# Nanobody variants against the phosphatase YwlE

The target is the bacterial low molecular weight protein-tyrosine-phosphatase YwlE.

Target sequence: MNFLFICSKNQWRSPTAERIFGSHIGIHTRSAGTSRNARHSVNHADIEWADLIFVMEHKHKKHLAQYFGNLLSTKTVIVLDISDDYGYMDDELIEILTLSVSPYLPSLEPTT

Starting nanobody, numbered sequentially along the chain: QVQLVESGGGLVQAGGSLRLSCAASGFTFSKYYMAWYRQAPGKQRELVAAILSGGRTYYADFVKGRFTISRGNAKNTVYLQMNSLSVEDTAVYYCATLMLSDDLYLTLYWGQGTQVTVSS

The two are predicted to dock like this:
């Protein structure tokens, strides 16, 4: 499954998500930003590639709908509600991301 | 080794309350979030509640307002207070944590579960 993570500038939140989920078996990750000044600005190829799109804030979903409306209408977009308060690989950001994204991961094996 | 042991389940009448406990060992409890999941027969496992290492809490939409998650870091224990129970809450309840290794591998740990049965 292909996960695309979106924030504004692709510097902190979405690259953290890309990194921490990118090594999960059966998951491929990309990250991008909605800003023209983002490290990697989101494009049509990214949207086409994604099976699930995770956006950090509702404004990012609105942006994608405005600029990719036709393509986006066939995609599942999940709003994580993670504010721009975190640096790259921040411990709390990692906890929130793992909690919010884990329901969409393939089943994890129980350990006893 | 990580060990999670749930307790406090049982049979309760609709409208009743139960308090679940989960004793944790084998890791630095205070550094990791803890969560409760449940699974009813024939259904998928679903998140009930979570509490982050810093104390911030999250609840699934279906349980918000009825259940309260808390943690006692000195006792390495996470709790789920369940009030106003209904038949739909009947399930095995698991406490869990998701750990990110230094190699960035996610590992989900959970216990054997405790049965909660709500009778009408």
């Amino acid at each position: 499954m292909n996960f695309l993570f979106i924030c504004s500038k692709n510097q902190w939140r979405s690259p953290t998500a890309e990194r921490i989920f990118g090594s999960h078996i059966g998951i491929h990750t990309r990250s991008a930003g909605t800003s023209r000044n983002a490290r990697h600005s989101v494009n049509h190829a990214d949207i086409e590639w994604a099976d699930l799109i995770f956006v950090m804030e509702h404004k990012h979903k609105k942006h994608l709908a405005q600029y990719f409306g036709n393509l986006l209408s066939t995609k599942t977009v999940i709003v994580l509600d993670i504010s721009d308060d975190y640096g790259y690989m921040d411990d709390e950001l990692i906890e929130i991301l793992t909690l919010s994204v884990s329901p969409y991961l393939p089943s994890l094996e129980p350990t006893t | 080794q990580v060990q999670l042991v749930e307790s406090g389940g049982g049979l309760v009448q609709a409208g009743g309350s139960l308090r679940l406990s989960c004793a944790a060992s084998g890791f630095t409890f205070s550094k990791y979030y803890m969560a409760w999941y449940r699974q009813a027969p024939g259904k998928q496992r679903e998140l009930v509640a979570a509490i982050l290492s810093g104390g911030r809490t999250y609840y699934a939409d279906f349980v918000k307002g009825r259940f309260t998650i808390s943690r006692g870091n000195a006792k390495n224990t996470v709790y789920l207070q369940m009030n106003s129970l209904s038949v739909e809450d009947t399930a095995v309840y698991y406490c869990a944590t998701l750990m990110l290794s230094d190699d960035l591998y996610l590992t989900l740990y959970w216990g054997q579960g405790t049965q909660v049965t709500v009778s009408s």

All structures and outcomes described here are computed predictions, and none has been tested experimentally.

## CDR3 and CDR2 at the target surface

The first variant, Leu108Glu in the binder's CDR3, is expected to enhance affinity greatly. The original leucine lies against the target's own Leu108, and the glutamate keeps that partner. Its methylene groups can touch a nonpolar neighbour while the carboxylate stays solvated, but the unchanged contact does not explain so large a gain. This variant becomes the template, the best design so far, on which further substitutions are made.

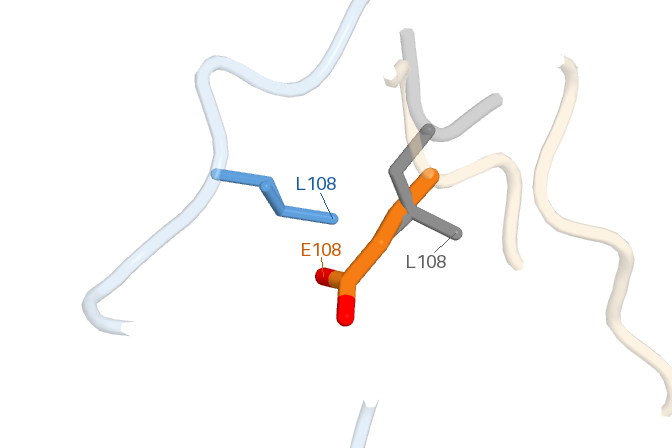
Leu108Glu beside target Leu108, with the old side chain in gray, the new one in orange and the target in blue. Only one of the repeated predictions is pictured each time, with dashes for its possible hydrogen bonds; the discussion ignores those that don't recur across predictions.

Arg56Asn+Tyr58Asp+Tyr109Asn ranks far lower than the template. There, binder Arg56 forms a salt bridge with target Glu92 and a hydrogen bond with Tyr86, binder Tyr58 grazes target Ile96 and Leu99, and binder Tyr109 has no consistent partner. The variant cannot be placed reliably on the target. Removing a positive charge and adding a negative one near an acidic surface is a plausible cause, although the substitutions cannot be judged separately.

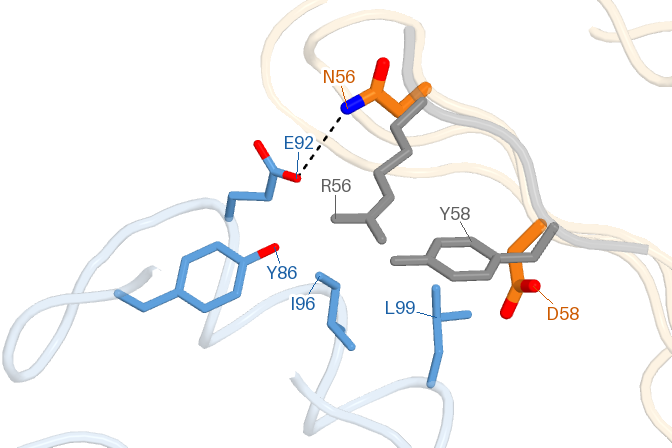
Arg56Asn and Tyr58Asp with target Tyr86, Glu92, Ile96 and Leu99.

The calculation strongly disfavors Ser53Lys+Leu98Thr+Leu106Tyr, which yields no dependable binding mode. In the template, Ser53 hydrogen-bonds to target Glu95, Leu98 rests on target Thr98 and Leu108, and Leu106 meets target Phe21. A long lysine may be unable to reproduce the serine's close bonding geometry, and both leucines give way to more polar residues. Any of these changes could be responsible.

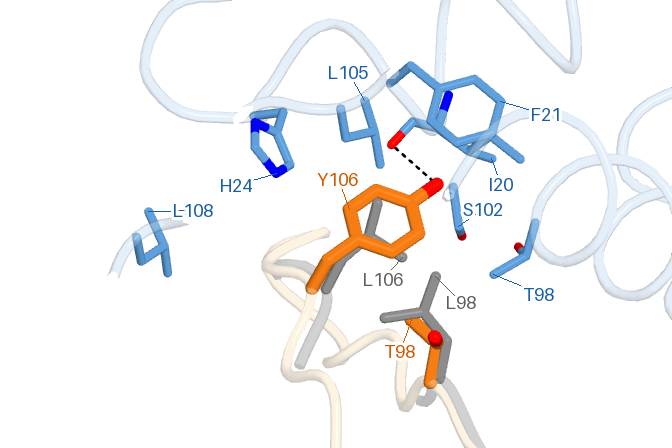
Leu106Tyr and Leu98Thr among target residues including Phe21, Thr98 and Leu108.

On its own, Leu106Asp is predicted to weaken binding severely. The leucine that touches target Phe21 is replaced by a short, charged side chain, and the complex is no longer modelled with confidence. A carboxylate is costly to remove from water and gains little beside a phenyl ring, which suggests that this site prefers a nonpolar residue.

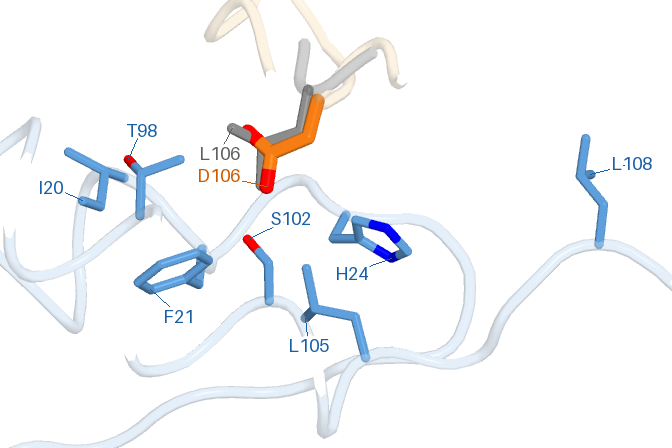
Leu106Asp with the surrounding target residues, including Ile20, Phe21, His24 and Leu105.

Leu104His+Leu106Phe+Tyr109His is expected to reduce affinity. Binder Leu104 lies against target Arg19, whereas the histidine only brushes Arg19, Ile20, Ser23 and His24. Binder Phe106 retains target Phe21 and also reaches His24, Thr98 and Leu105, while binder position 109 still has no stable partner. Elsewhere, binder Tyr105 gains target Ile25, and binder Leu98 loses target Leu108. The wider reach of the phenylalanine brings no net benefit here, perhaps because packing loosens at binder positions 104 and 98.

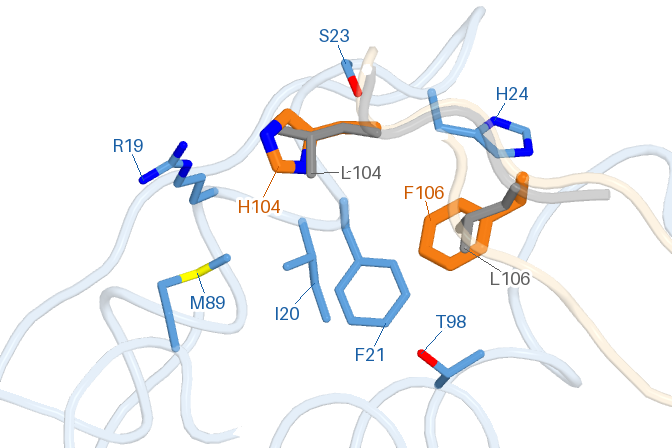
Leu106Phe and Leu104His near target Arg19, Ile20, Phe21, Ser23, His24 and Thr98.

With Arg56Ile+Leu106Phe+Glu108Met, the design ranks far lower and has no credible docked arrangement. Isoleucine can replace neither the salt bridge from binder Arg56 to target Glu92 nor its hydrogen bond to Tyr86. The other substitutions alter the side chains facing target Phe21 and Leu108, and remove the glutamate favored earlier. Loss of the arginine is therefore only one of several possible causes.

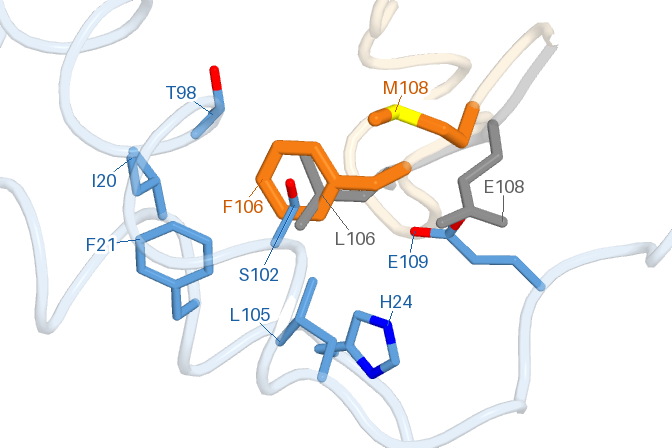
Leu106Phe and Glu108Met with target residues including Phe21, Thr98, Ser102 and Leu105.

Ser53Thr+Leu98Phe+Glu108Phe is predicted to be very harmful, and its position on the target is left uncertain. Threonine preserves a hydroxyl where binder Ser53 bonds to target Glu95, but adds a methyl group. The phenylalanines enlarge binder residues 98 and 108, both of which touch target Leu108 in the template. Crowding in this template's orientation is conceivable, though there are no reliable new contacts to confirm it.

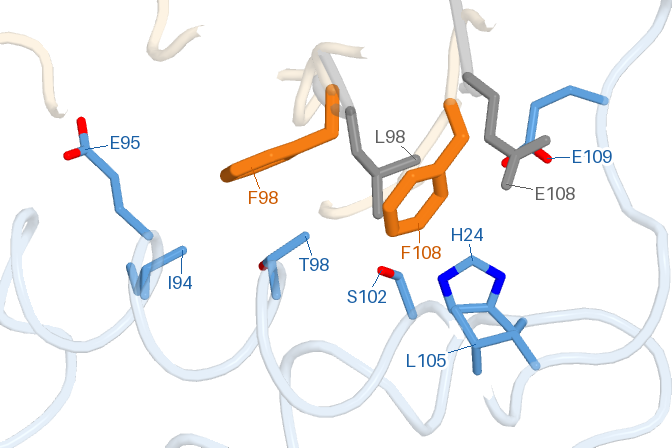
Glu108Phe and Leu98Phe near target Ile94, Glu95, Thr98, Ser102 and Leu105.

## CDR1 and the target helix bearing Glu95 and Leu99

Tyr33Pro+Ser53Thr+Glu108Phe is predicted to be harmless, ranking about level with the template, and is not carried forward. Binder Tyr33 makes a backbone hydrogen bond to target Glu95 and covers Glu95, Thr98 and Leu99; proline keeps only the packing against Glu95. Binder Thr53 preserves the serine's hydrogen bonds, and Phe108 lies on target Leu99 and Ser102 instead of Leu108.

The nanobody also shifts. Its Ala35 and Tyr37 take over from Ala50 at target Leu99, while its Leu98 and Leu100 lose target Leu108 and Ile20, respectively. These gains and losses appear to balance, and Ser53Thr and Glu108Phe can evidently be accommodated in this context.

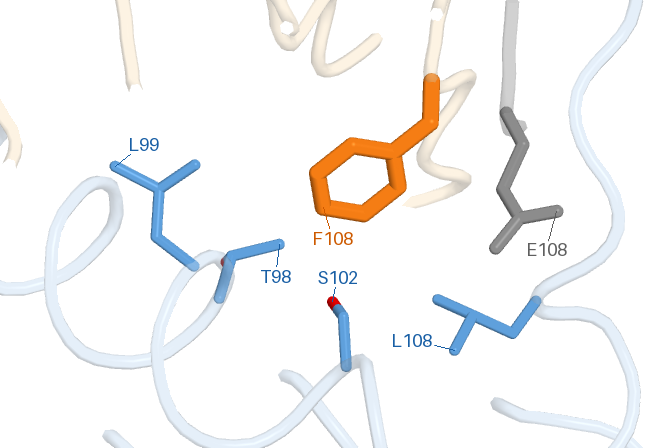
Glu108Phe with target Thr98, Leu99, Ser102 and Leu108.

A large loss of affinity is expected from Tyr32Arg, for which no trustworthy complex emerges. The binder's tyrosine makes only glancing contact with target Glu95, so the contacts do not account for the result. The ring may help to support the binder's loops. Whatever the cause, a nearby acidic residue is not enough to make arginine favorable.

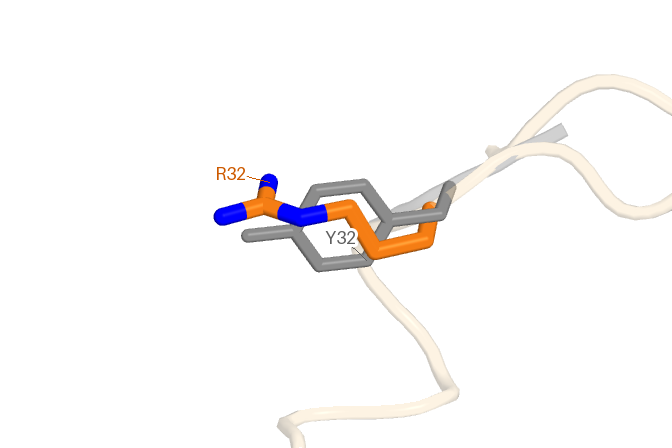
Tyr32Arg, with no target residue close enough to be drawn.

Tyr33Pro alone is predicted to strengthen binding and joins Leu108Glu in the template. Proline gives up the backbone hydrogen bond to target Glu95 and the contact with Thr98, but still touches Glu95 and Leu99. As the nanobody shifts, its Ala35 and Tyr37 close on target Leu99, and Tyr37 hydrogen-bonds to that residue's backbone. In exchange, binder Ala50, Leu52 and Leu98 lose target Leu99, Glu95 and Leu108, respectively. Both proline variants show a similar rearrangement, suggesting that removal of the bulky ring lets the helix settle against the nanobody framework.

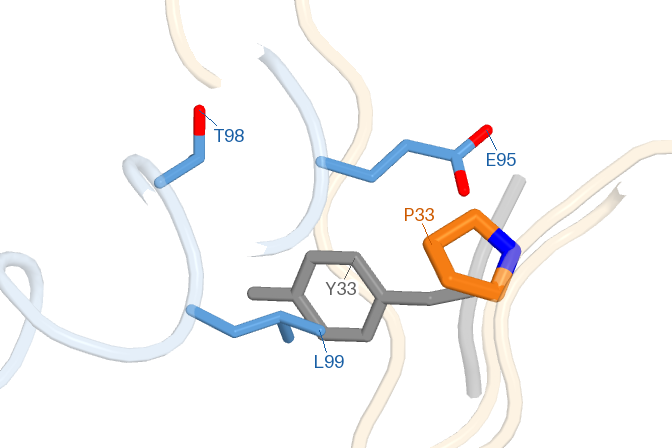
Tyr33Pro facing target Glu95, Thr98 and Leu99.

## CDR2 and CDR3 along the target from Glu92 to Ser102

Leu52Gly+Gly55His+Glu108Tyr ranks far below the new template and gives no well-defined complex. In that template, Leu52 lies across target Glu92 and Ile96, Gly55 skims target Glu92, and Glu108 now hydrogen-bonds to target Ser102. Glycine removes the leucine's packing surface, histidine may strain a turn suited to glycine, and tyrosine changes the group offered to Ser102. Their individual effects remain unresolved.

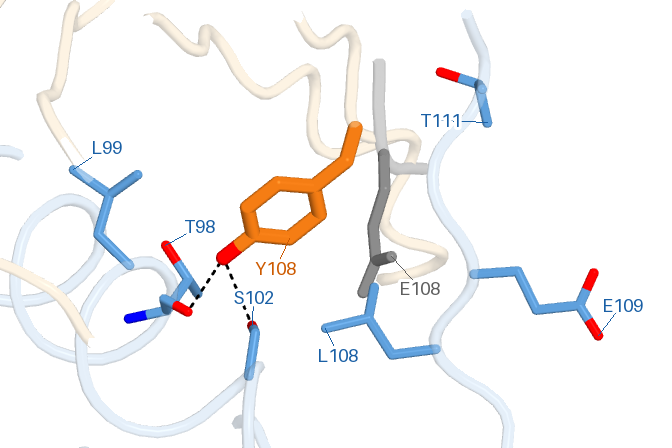
Glu108Tyr among target residues including Thr98, Leu99, Ser102 and Leu108.

Leu98Tyr is disfavored by the calculation. The tyrosine keeps the leucine's contacts with target Thr98 and Leu99, and adds packing and a hydrogen bond at Ser102. Binder Leu52 also gains target Glu95, and Leu104 gains a backbone hydrogen bond to target Ser23. However, binder Tyr37 and Leu47 no longer pack against target Leu99, and Gly54 loses its backbone hydrogen bond to target Glu92. The new interactions seem not to repay this disturbance along the helix.

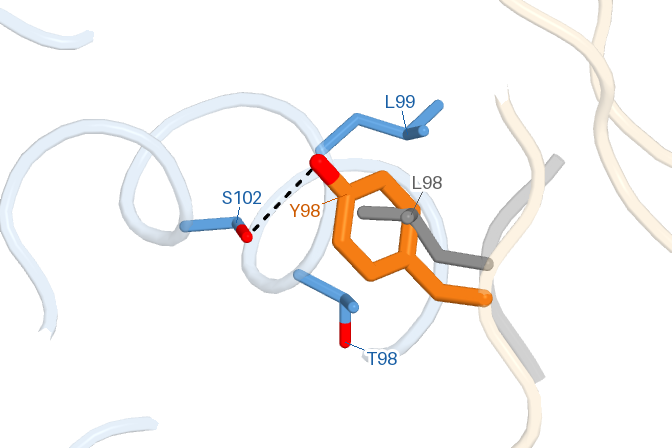
Leu98Tyr beside target Thr98, Leu99 and Ser102.

Predicted affinity is essentially unchanged by Tyr109Ser, and the template keeps its tyrosine. Neither side chain engages the target consistently, which fits the neutral result. Other contacts change without net effect: binder Arg56 gains a backbone hydrogen bond to target Glu92 and Leu98 reaches target Glu95, while binder Pro33, Leu100 and Leu104 lose target Leu99, Ile20 and Arg19, respectively.

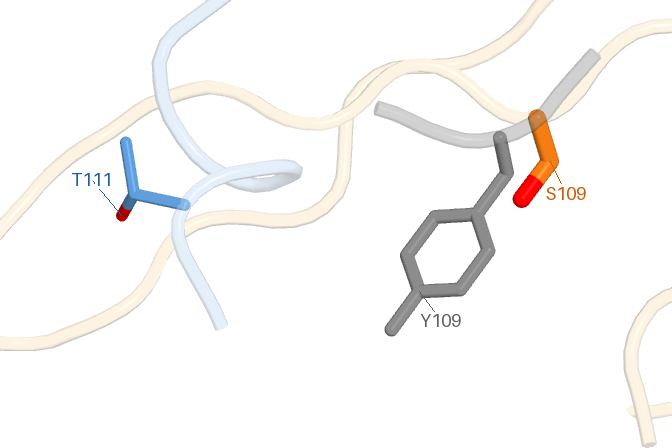
Tyr109Ser with target Thr111.

Leu52Trp+Ser53Thr+Leu104Lys is expected to reduce affinity sharply, and the nanobody finds no reliable placement. Tryptophan may be too large for the leucine's space against target Glu92 and Ile96. Lysine introduces a positive charge where binder Leu104 touches target Arg19 and Ile20. Threonine preserves the bonds to target Glu95 in an earlier variant, making it a less obvious suspect, but it cannot be excluded.

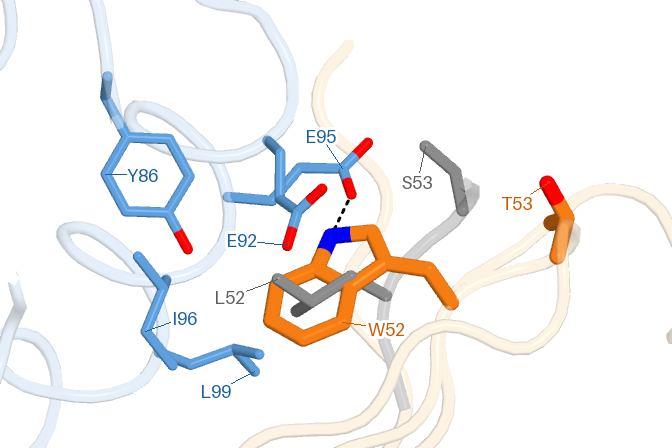
Leu52Trp and Ser53Thr with target Tyr86, Glu92, Glu95, Ile96 and Leu99.

Tyr58Arg+Leu98Phe+Glu108Phe ranks higher and becomes the template. Binder Tyr58 hydrogen-bonds to the backbone of target Leu80 and touches Asp81 and Ile96; arginine bonds to the backbones of both Leu80 and Asp81 while retaining Ile96. Binder Phe98 adds target Glu95 to the leucine's contacts with Thr98 and Leu99. Binder Phe108 trades the hydrogen bond to target Ser102 for packing across Thr98, Ser102 and Leu108, and binder Tyr37 now bonds to that serine. Binder Pro33, Leu47 and Gly54 lose contacts with target Leu99, Ser100 and Glu92, respectively.

Arginine is well suited to backbone carbonyls in an acidic loop, and phenyl rings offer broad packing surfaces, but no single substitution can take the credit. The same phenylalanines rank far lower alongside Tyr33 and Thr53, so their value may depend on the shift that accompanies Pro33 or on the other substitutions present.

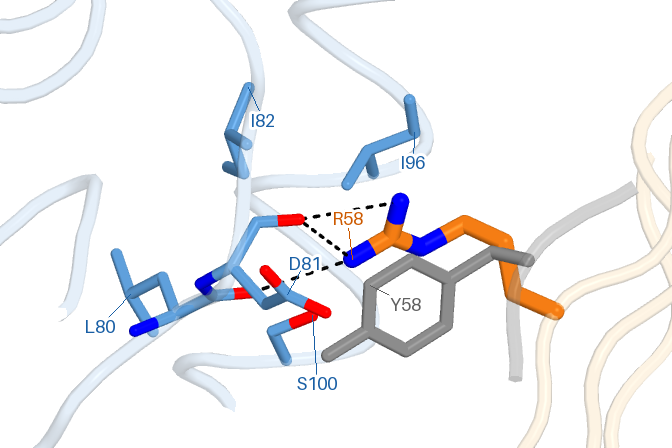
Tyr58Arg with target Leu80, Asp81, Ile82, Ile96 and Ser100.

## CDR3 beside target Arg19

Leu104Lys is predicted to weaken binding relative to this template. The leucine's packing against target Arg19 gives way to a backbone hydrogen bond with Ser23, and binder Ala35 loses target Leu99. Repulsion between lysine and arginine may contribute, although the loss of nonpolar contact could be sufficient.

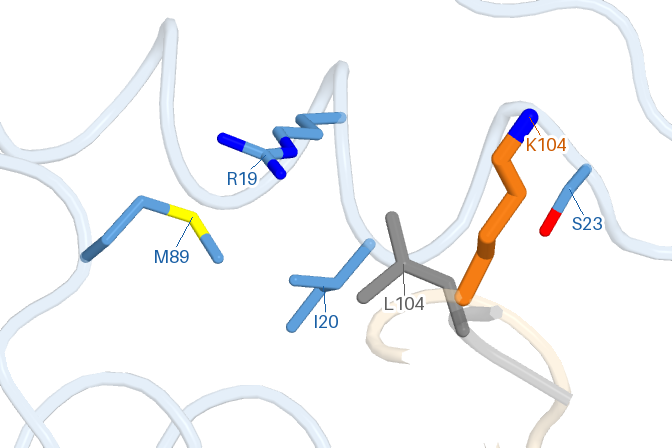
Leu104Lys near target Arg19, Ile20, Ser23 and Met89.

The calculation disfavors Leu104Ile. Isoleucine matches leucine in size and nonpolar character, yet it loses target Arg19 and finds no lasting partner in its place. Its branch lies closer to the backbone, so side-chain shape probably matters here in addition to hydrophobicity.

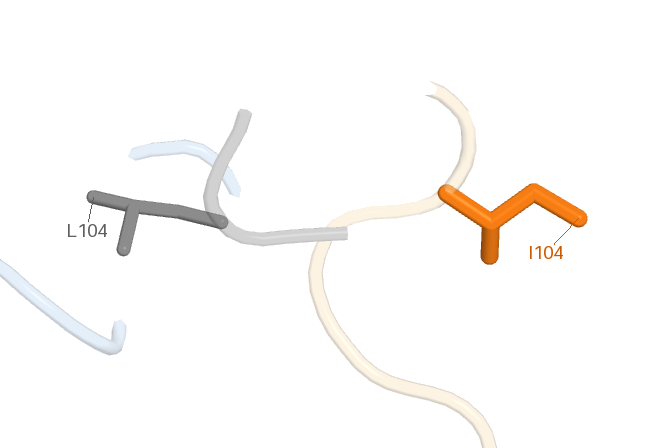
Leu104Ile, with the old binder superimposed on the new pose and no target residue close enough to be drawn.

Leu104Glu is predicted to be harmful. The glutamate forms a salt bridge with target Arg19 and a backbone hydrogen bond with Ser23, in place of the leucine's packing on Arg19. Surface ion pairs compete with water and often yield little net gain. Together with the lysine and isoleucine variants, this suggests that leucine's fit against the arginine matters more than complementary charge.

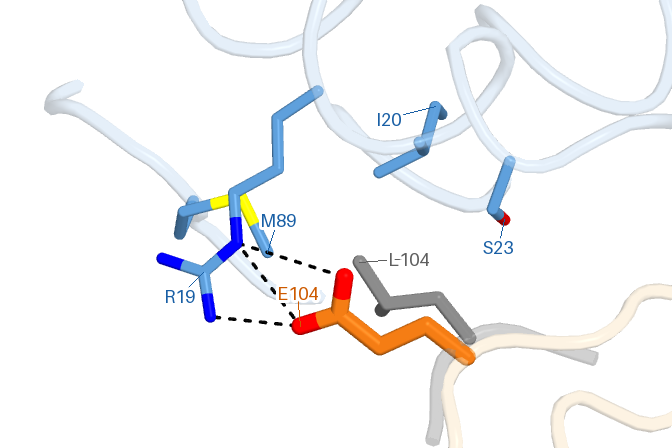
Leu104Glu near target Arg19, Ile20, Ser23 and Met89.

## The interface as a whole

The best design is the template established by Tyr58Arg+Leu98Phe+Glu108Phe. It differs from the starting nanobody by Tyr33Pro+Tyr58Arg+Leu98Phe+Leu108Phe and ranks far higher.

Final sequence: QVQLVESGGGLVQAGGSLRLSCAASGFTFSKYPMAWYRQAPGKQRELVAAILSGGRTRYADFVKGRFTISRGNAKNTVYLQMNSLSVEDTAVYYCATFMLSDDLYLTFYWGQGTQVTVSS

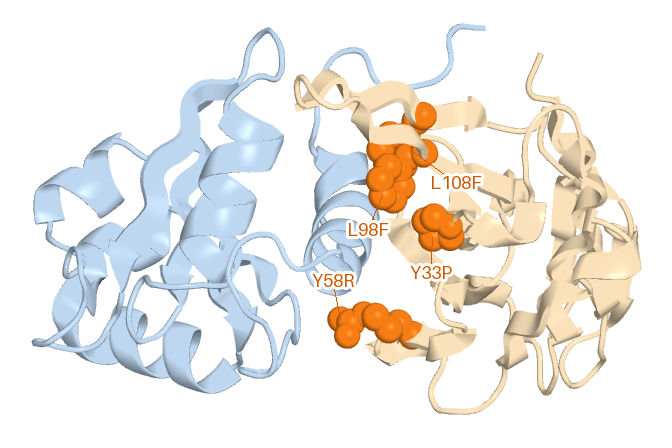
The whole final complex, with the target in pale blue, the binder in pale orange and the side chains that differ from the start as orange spheres.

The predictions favor a binder that covers the target's helical surface from Glu92 to Tyr104 with nonpolar side chains and well-placed hydrogen bonds. Proline is preferred to tyrosine at binder position 33, with Ala35 and Leu47 against target Leu99 and binder Tyr37 bonded to the Leu99 backbone and target Ser102. In this arrangement, binder Phe98 and Phe108 flank target Thr98, although they are favored only as a set with Arg58. The framework extends the interface, with Gln44 bonded to the backbone of target Pro103 and Arg45 paired with target Glu109.

At the acidic side of the site, the favored design offers hydrogen-bond donors and positive charge: a small hydroxyl residue at 53 for target Glu95, Arg56 for target Glu92, and Arg58 for the target backbone at Leu80 and Asp81. Binder Leu52 adds packing against target Ile96. Support for these CDR2 choices comes from contacts and combined substitutions. Single substitutions give firmer support to binder Tyr32, to Leu104 against target Arg19, and to Leu106, which ends up against target Thr98.

The predictions argue against aspartate at binder position 106, arginine at 32, tyrosine at 98, and lysine, isoleucine or glutamate at 104, whereas position 109 tolerates serine. At positions 98 and 104, they favor preserving the existing nonpolar packing over gaining a hydrogen bond or salt bridge at its expense.